The surface this antibody Fv covers is mostly helical, a patch of phenylalanine, methionine, leucine and proline interspersed with polar and charged side chains. It belongs to a STAS/SEC14 domain-containing protein from Alteromonadales.

Target sequence: MKQHGSYQLELRDRTIIVRFTAAWNRETAESMCRDFLELAQTLAAKPWACLVDLRDWGLGGPEVMEPIFEVNHWCAANNQQFEAVVCSKQLQQFFIQQLHTALPNTESRFFETEAEALDWLNDKGFC

Starting design: VH: QVQLQQSGAELMKPGASVKISCKATGYTFRNNYAAWVKQRPGHGLEWIGEILPSSGKANYNEKFKGKATFTADTSSNTAYMQLSSLTSEDSAVYYCARRIAYKFGDLYWGQGTTLTVSS VL: DIQMTQTTSSLSASLGDRVTISCRASQDEEIVVNWYQQKPDGTVKLLIYYIDYLHSGVPSRFSGSGSGTDYSLTISNLEQEDIATYFCQQLGVGTATFGGGTKLEIK

Predicted structure:
Amino acid sequence: MKQHGSYQLELRDRTIIVRFTAAWNRETAESMCRDFLELAQTLAAKPWACLVDLRDWGLGGPEVMEPIFEVNHWCAANNQQFEAVVCSKQLQQFFIQQLHTALPNTESRFFETEAEALDWLNDKGFC
Amino acid sequence: QVQLQQSGAELMKPGASVKISCKATGYTFRNNYAAWVKQRPGHGLEWIGEILPSSGKANYNEKFKGKATFTADTSSNTAYMQLSSLTSEDSAVYYCARRIAYKFGDLYWGQGTTLTVSS
Amino acid sequence: DIQMTQTTSSLSASLGDRVTISCRASQDEEIVVNWYQQKPDGTVKLLIYYIDYLHSGVPSRFSGSGSGTDYSLTISNLEQEDIATYFCQQLGVGTATFGGGTKLEIK
């Protein structure tokens, strides 16, 4: 099978908003990573932020996590300052926390609603 | 050739403290959790907690808060667990294990360290 | 925290049998469930991770399954080397916890 699940990416000024939907396979993770990096490379010279909406995400196996982990290493080396994560399940939070080990200097926070996440990023000077 | 070499068996008196070491070779120590597990005869396996050496961030089982303290030395690739205020309940085999963050349970176990607290 | 219960503490079977070891979670949450084998000499190794992924180098006669509160490890075509104690483990909700173990013996 080619792709399972989907994602949406949006750039608002210097904040990338990414939304995960349904259960992912490797192909979806790799596609998201390529598209994400295309956007993030345009921001890399100065501080930027990310909002990750996981509320509709159905997770994925280790093959999904590996490419995202590598993108996080790049983000850490390329001025990502903040990451707000919107979760509806503890396991979603657990998965992303494991990936955050590649982001040691990025300030991350978890929220139940997008509105709270946006408020936090606005307080930090981002959209 | 991942290897986790634990320090040798310990015989301790009640009320003392002990520090068990776990030296890692064959992988990038600073980027992998060092986990600790207790096994008493008849009690199975108990998760004590883990530490990420790159950040020094540790997660403890609530049961072991105040009992166990984790540290990691990235210059020597060695994780440590200190157990304080020892009692006979602390007599057990203690394992360290490497956990790859994104592979959920890809543990490579050390050989175990037997701790005996004299009655 | 979620407790993992292996109600069967000991199990006897014959060579060639299909054996199923059960593990029950105390809550209906999405979790990661792993299975470990501990040999009589004390050595521990991972068999199955994230419910049903076979760890590298583990024989294909081992498989995992489950959802909700019910999880199991299946050993098909039981072999002498499979004499061991088997533990389930949950991750992803609260503190990681192990089941009490199921000791497998060959008749």

Every verdict on binding, like every structure here, comes from computation rather than measurement. H: and L: mark the binder's heavy and light chains, each numbered sequentially; residues without a prefix are the target's. Each variant is made from the parent, the best design so far.

Problem. What follows from leucine in place of L:Glu30 and glutamate in place of L:Tyr53?

Solution. Predicted binding is far weaker. In the parent, L:Glu30 in CDR-L1 forms a salt bridge with Lys89 and touches Leu91, while L:Tyr53 in CDR-L2 rests on Pro62. The variant cannot be placed reliably; losing either the charge pair or the ring could be responsible.

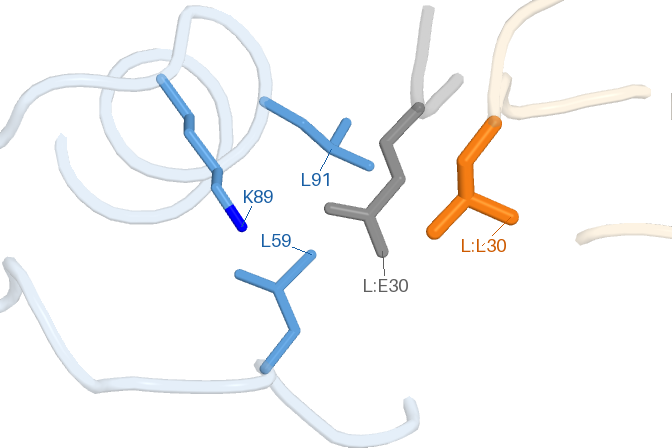
Leucine in place of L:Glu30 near Leu59, Lys89 and Leu91, with the old side chain gray, the new orange and the target blue. Only one of the repeated predictions is pictured each time, with dashes for its possible hydrogen bonds; the text counts only contacts that most of the models share.

Problem. What about leucine in place of H:Ala101 and tryptophan in place of L:Leu91?

Solution. This variant comes out far behind in the prediction. The original residues, in CDR-H3 and CDR-L3, lie against Gln98 and Phe94 respectively. Both replacements are larger, so crowding is plausible, though no dependable pose shows it.

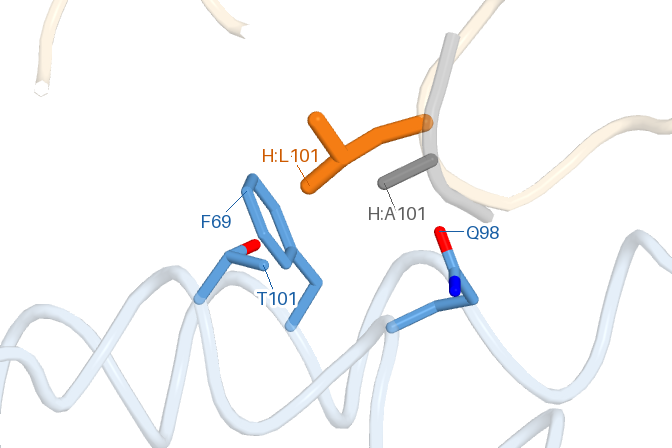
Leucine in place of H:Ala101, with Phe69, Gln98 and Thr101.

Problem. How does histidine in place of H:Tyr102 fare, with phenylalanine in place of L:Ile31?

Solution. The pair is expected to help, and becomes the parent. Histidine keeps the tyrosine's packing against Met65, Glu66 and Phe69 and adds a hydrogen bond to Glu66, a natural partner for its ring NH. L:Phe31 only grazes Leu91, as isoleucine does. Elsewhere, L:Val32 reaches Phe94 and L:Val93 reaches Gln93. Neither change can be credited alone.

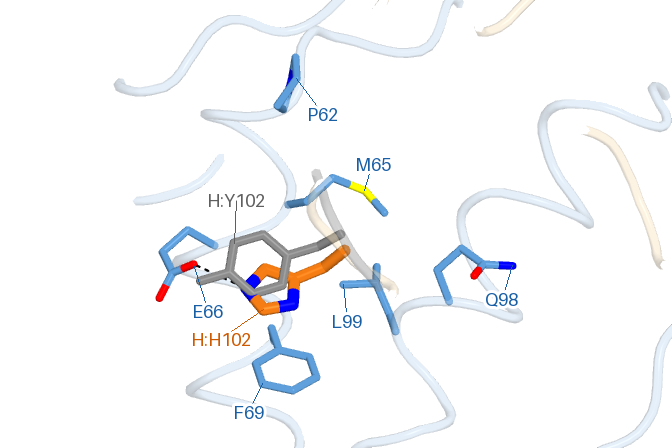
Histidine in place of H:Tyr102, with Met65, Glu66 and Phe69.

Problem. What happens with asparagine in place of H:Phe104 and glutamate in place of L:Leu91?

Solution. Predicted affinity is much lower. The parent's H:Phe104, in CDR-H3, nestles among Pro62, Met65, Phe94 and Phe95, and L:Leu91 also meets Phe94. Both changes offer polar groups to a greasy surface, and no trustworthy arrangement emerges.

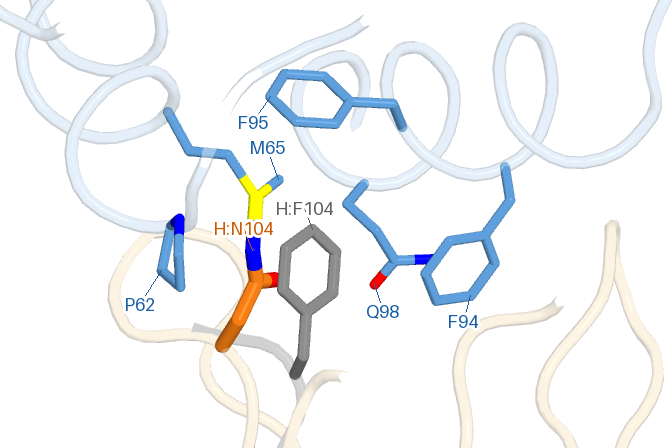
Asparagine in place of H:Phe104, with Pro62, Met65, Phe94 and Phe95.

Problem. And asparagine in place of H:Phe104 alone?

Solution. It is predicted to diminish binding sharply. Asparagine merely brushes Met65, Phe94, Phe95 and Gln98. A short amide probably cannot fill the hydrophobic space the ring occupies.

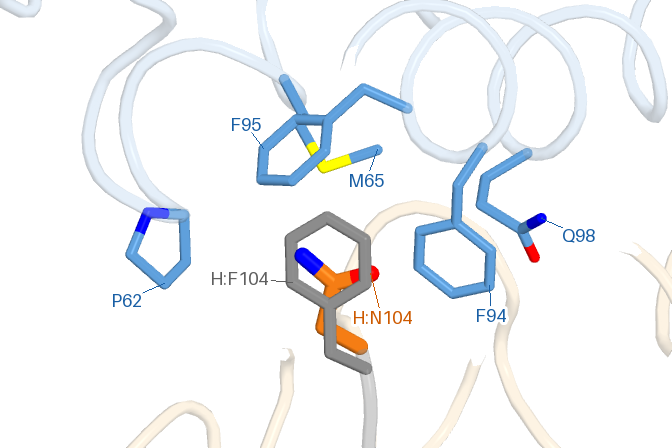
Asparagine in place of H:Phe104, with Met65, Phe94, Phe95 and Gln98.

Problem. What if glutamine in place of L:Gly94 accompanies asparagine in place of H:Phe104?

Solution. Again, predicted binding is far weaker. L:Gly94 has no stable target contact in the parent, and the variant's placement is uncertain. The missing ring may be explanation enough.

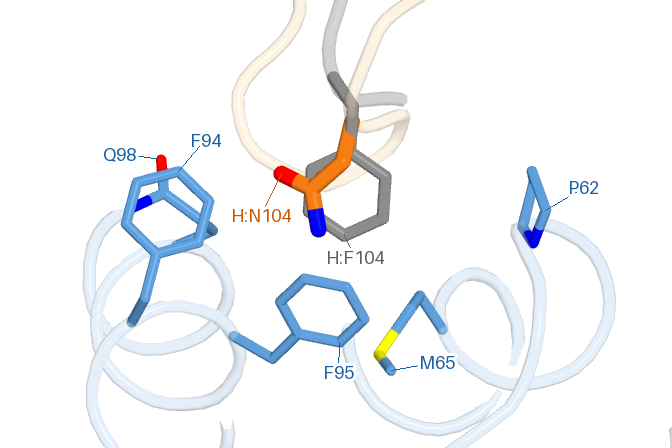
Asparagine in place of H:Phe104, beside Pro62, Met65, Phe94 and Phe95.

Problem. What comes of tyrosine in place of H:Phe29 and glutamate in place of L:Leu91?

Solution. Predicted affinity is higher, and both changes carry forward. Neither ring at H:29 steadily touches the target, and L:Glu91 lies against Phe94 as leucine does. Elsewhere, H:Asn31 gains contact with Phe69, L:Glu30 with Leu91 and L:Val93 with Gln90, while H:Ala101 leaves Gln98, H:His102 leaves Met65 and L:Val32 leaves Phe94. This exchange does not clearly explain the gain.

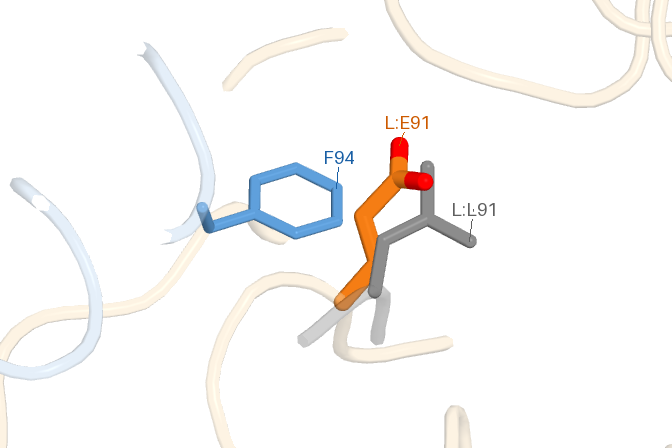
Glutamate in place of L:Leu91, with Phe94.

Problem. How about histidine in place of H:Arg30 and tryptophan in place of L:Tyr53?

Solution. Predicted binding is about level, so the parent stays. H:Arg30 only skims His73, and histidine makes no lasting contact. Tryptophan keeps Pro62 and trades the tyrosine's hydrogen bond to Glu63 for packing, suggesting that either ring serves.

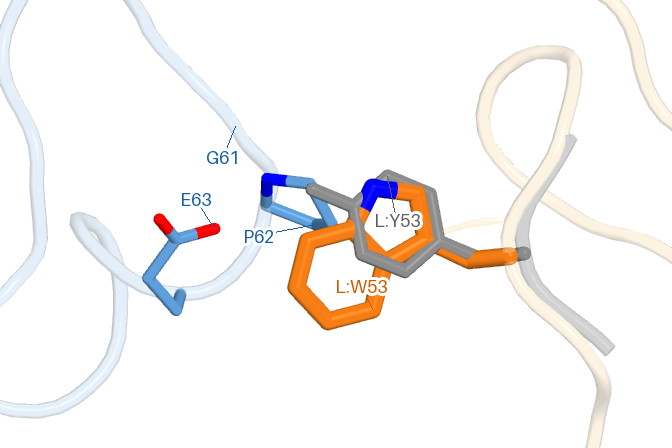
Tryptophan in place of L:Tyr53, with Gly61, Pro62 and Glu63.

Problem. What do threonine in place of H:Ala101 and tyrosine in place of L:Phe31 do?

Solution. Together they are expected to hurt. The new threonine adds a hydrogen bond to the target's Thr101, and L:Tyr31 still just grazes Leu91. Light-chain packing rearranges, however, and L:Glu30 loses both Lys89 and Leu91, which may outweigh the new bond.

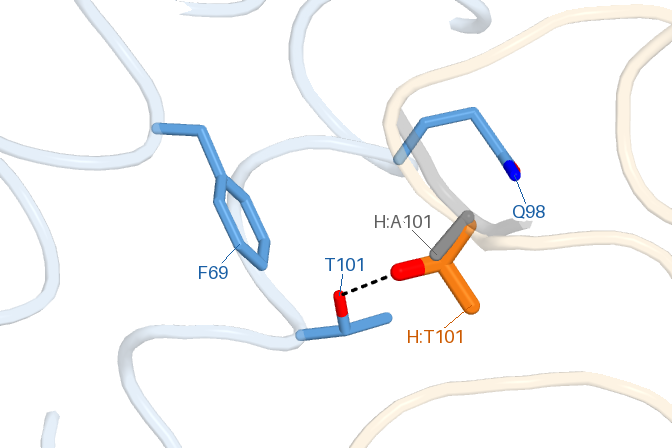
Threonine in place of H:Ala101, with Phe69, Gln98 and Thr101.

Problem. What results from glycine in place of both H:Arg99 and H:Ala101?

Solution. The prediction puts this variant far behind. In the parent, the arginine hydrogen-bonds to Gln98 and the alanine touches Thr101. Glycine removes both side chains and may loosen CDR-H3, though no reliable pose is available to check.

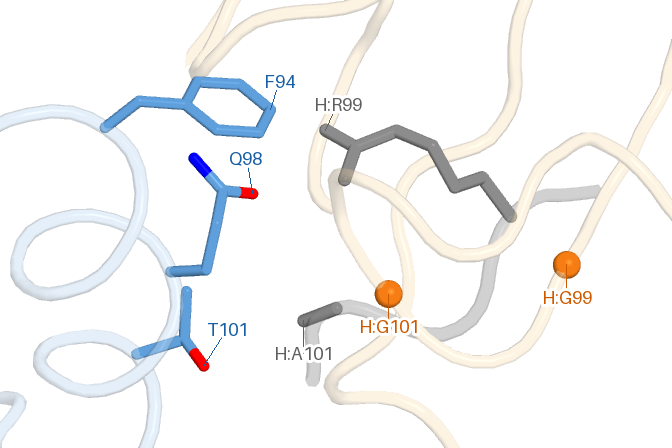
Glycine in place of H:Arg99 and H:Ala101, overlaid on the parent's pose with Phe94, Gln98 and Thr101.

Problem. Where do methionine in place of L:Glu29 and proline in place of L:Tyr49 lead?

Solution. They lead to much lower predicted affinity. Either side chain at L:29 hardly reaches Gln90. Proline gives up the framework tyrosine's contact with Pro62, and among other shifts L:Tyr53 loses its hydrogen bond to Glu63. Proline might also strain the backbone before CDR-L2.

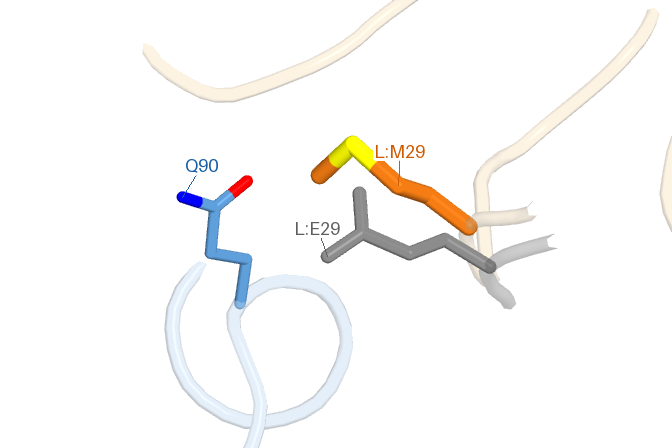
Methionine in place of L:Glu29, with Gln90.

Problem. What does glutamate in place of H:Asn31 do?

Solution. It is predicted to boost binding, and this variant becomes the parent. The CDR-H1 residue keeps Phe69, adds packing against Thr101 and hydrogen-bonds to His73. Its extra length probably brings a good acceptor within reach of the histidine.

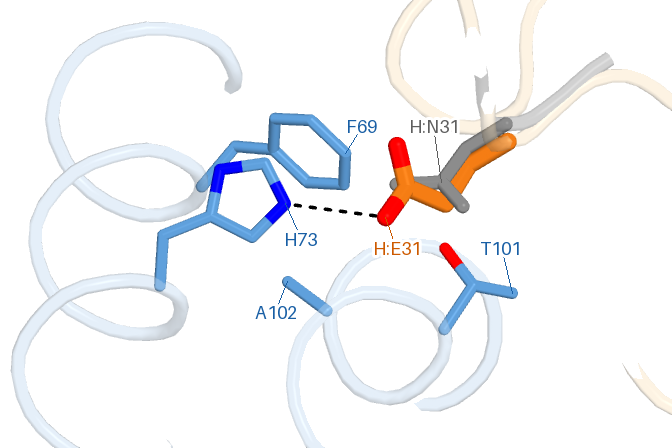
Glutamate in place of H:Asn31, with Phe69, His73, Thr101 and Ala102.

Problem. What happens with lysine in place of L:Glu30 and leucine in place of L:Tyr50?

Solution. The pair is expected to hurt greatly. Lysine ends the salt bridge and likely repels Lys89. Leucine keeps Pro62 and Phe95 but loses Gly61 and, lacking a hydroxyl, the hydrogen bond to the Gly60 backbone. The binder shifts, and H:Glu31 and H:Ala101 part from Thr101.

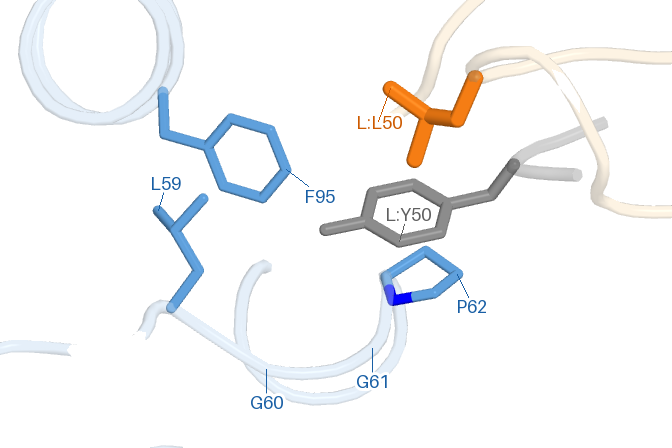
Leucine in place of L:Tyr50, with Gly60, Gly61, Pro62 and Phe95.

Problem. How does histidine in place of H:Phe104 fare?

Solution. Predicted binding is weaker. Histidine holds Pro62, Met65 and Phe95 but loses Phe94. A smaller, more polar ring seems only a partial substitute.

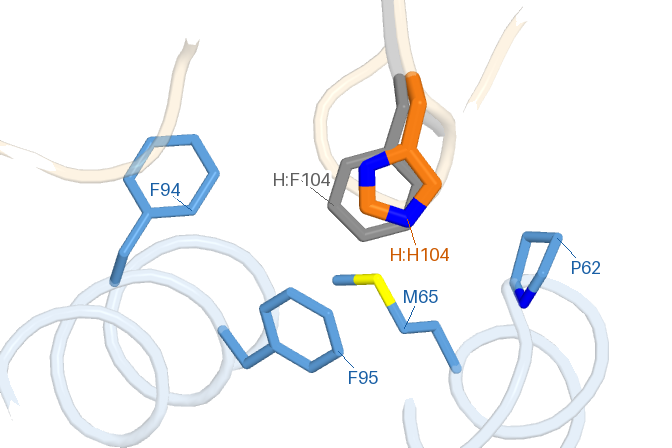
Histidine in place of H:Phe104, with Pro62, Met65, Phe94 and Phe95.

Problem. What about isoleucine in place of L:Phe31 and leucine in place of L:Glu91?

Solution. Predicted affinity hardly moves, and the parent stays. These restored starting residues behave like those they replace, L:Ile31 grazing Leu91 and L:Leu91 meeting Phe94. That hints, without proof, that the earlier paired gains owe more to their heavy-chain changes.

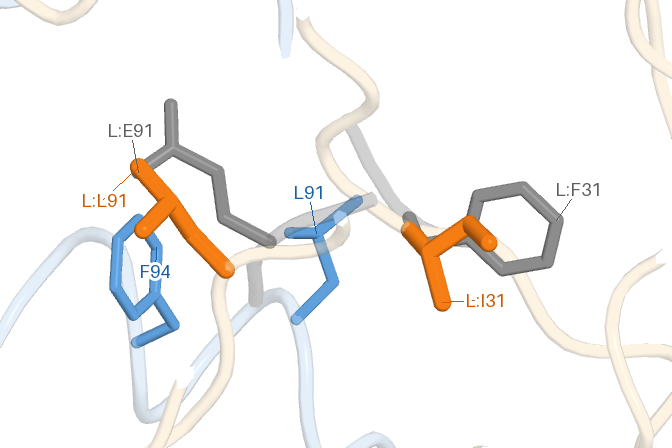
Isoleucine in place of L:Phe31 and leucine in place of L:Glu91, with the target's Leu91 and Phe94.

The best design carries H:Tyr29, H:Glu31, H:His102, L:Phe31 and L:Glu91. Its predicted binding is far stronger than the starting design's, and its interface is modelled with confidence.

Final design: VH: QVQLQQSGAELMKPGASVKISCKATGYTYRENYAAWVKQRPGHGLEWIGEILPSSGKANYNEKFKGKATFTADTSSNTAYMQLSSLTSEDSAVYYCARRIAHKFGDLYWGQGTTLTVSS VL: DIQMTQTTSSLSASLGDRVTISCRASQDEEFVVNWYQQKPDGTVKLLIYYIDYLHSGVPSRFSGSGSGTDYSLTISNLEQEDIATYFCQQEGVGTATFGGGTKLEIK

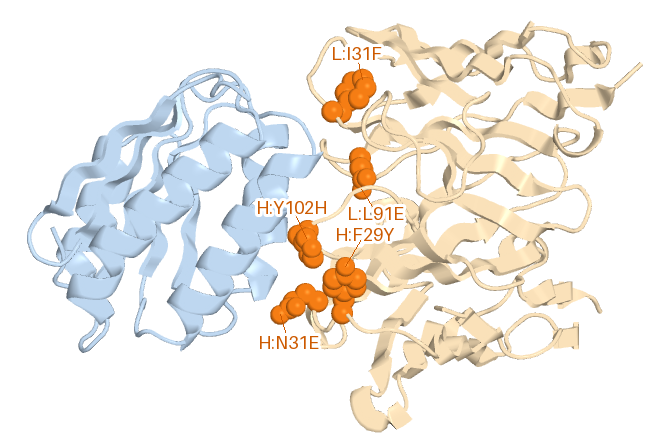
The final complex, target pale blue and binder pale orange, with side chains that differ from the start as orange spheres.

What, then, does this target want? The predictions favor phenylalanine at H:104 against Pro62, Met65, Phe94 and Phe95, and aromatic rings at L:49, L:50 and L:53 around Pro62. Around that core they favor matched polar partners: glutamate at H:31 for His73 and, on the evidence of paired changes, glutamate at L:30 for Lys89, arginine at H:99 for Gln98 and histidine at H:102 beside Glu66 and Phe69. Alanine appears to suit H:101, while L:91 accepts leucine or glutamate. The predictions argue most directly against smaller, polar side chains at H:104, and more tentatively against losing the negative charge at L:30, proline at L:49, glycines at H:99 and H:101, and extra bulk at H:101 or L:91.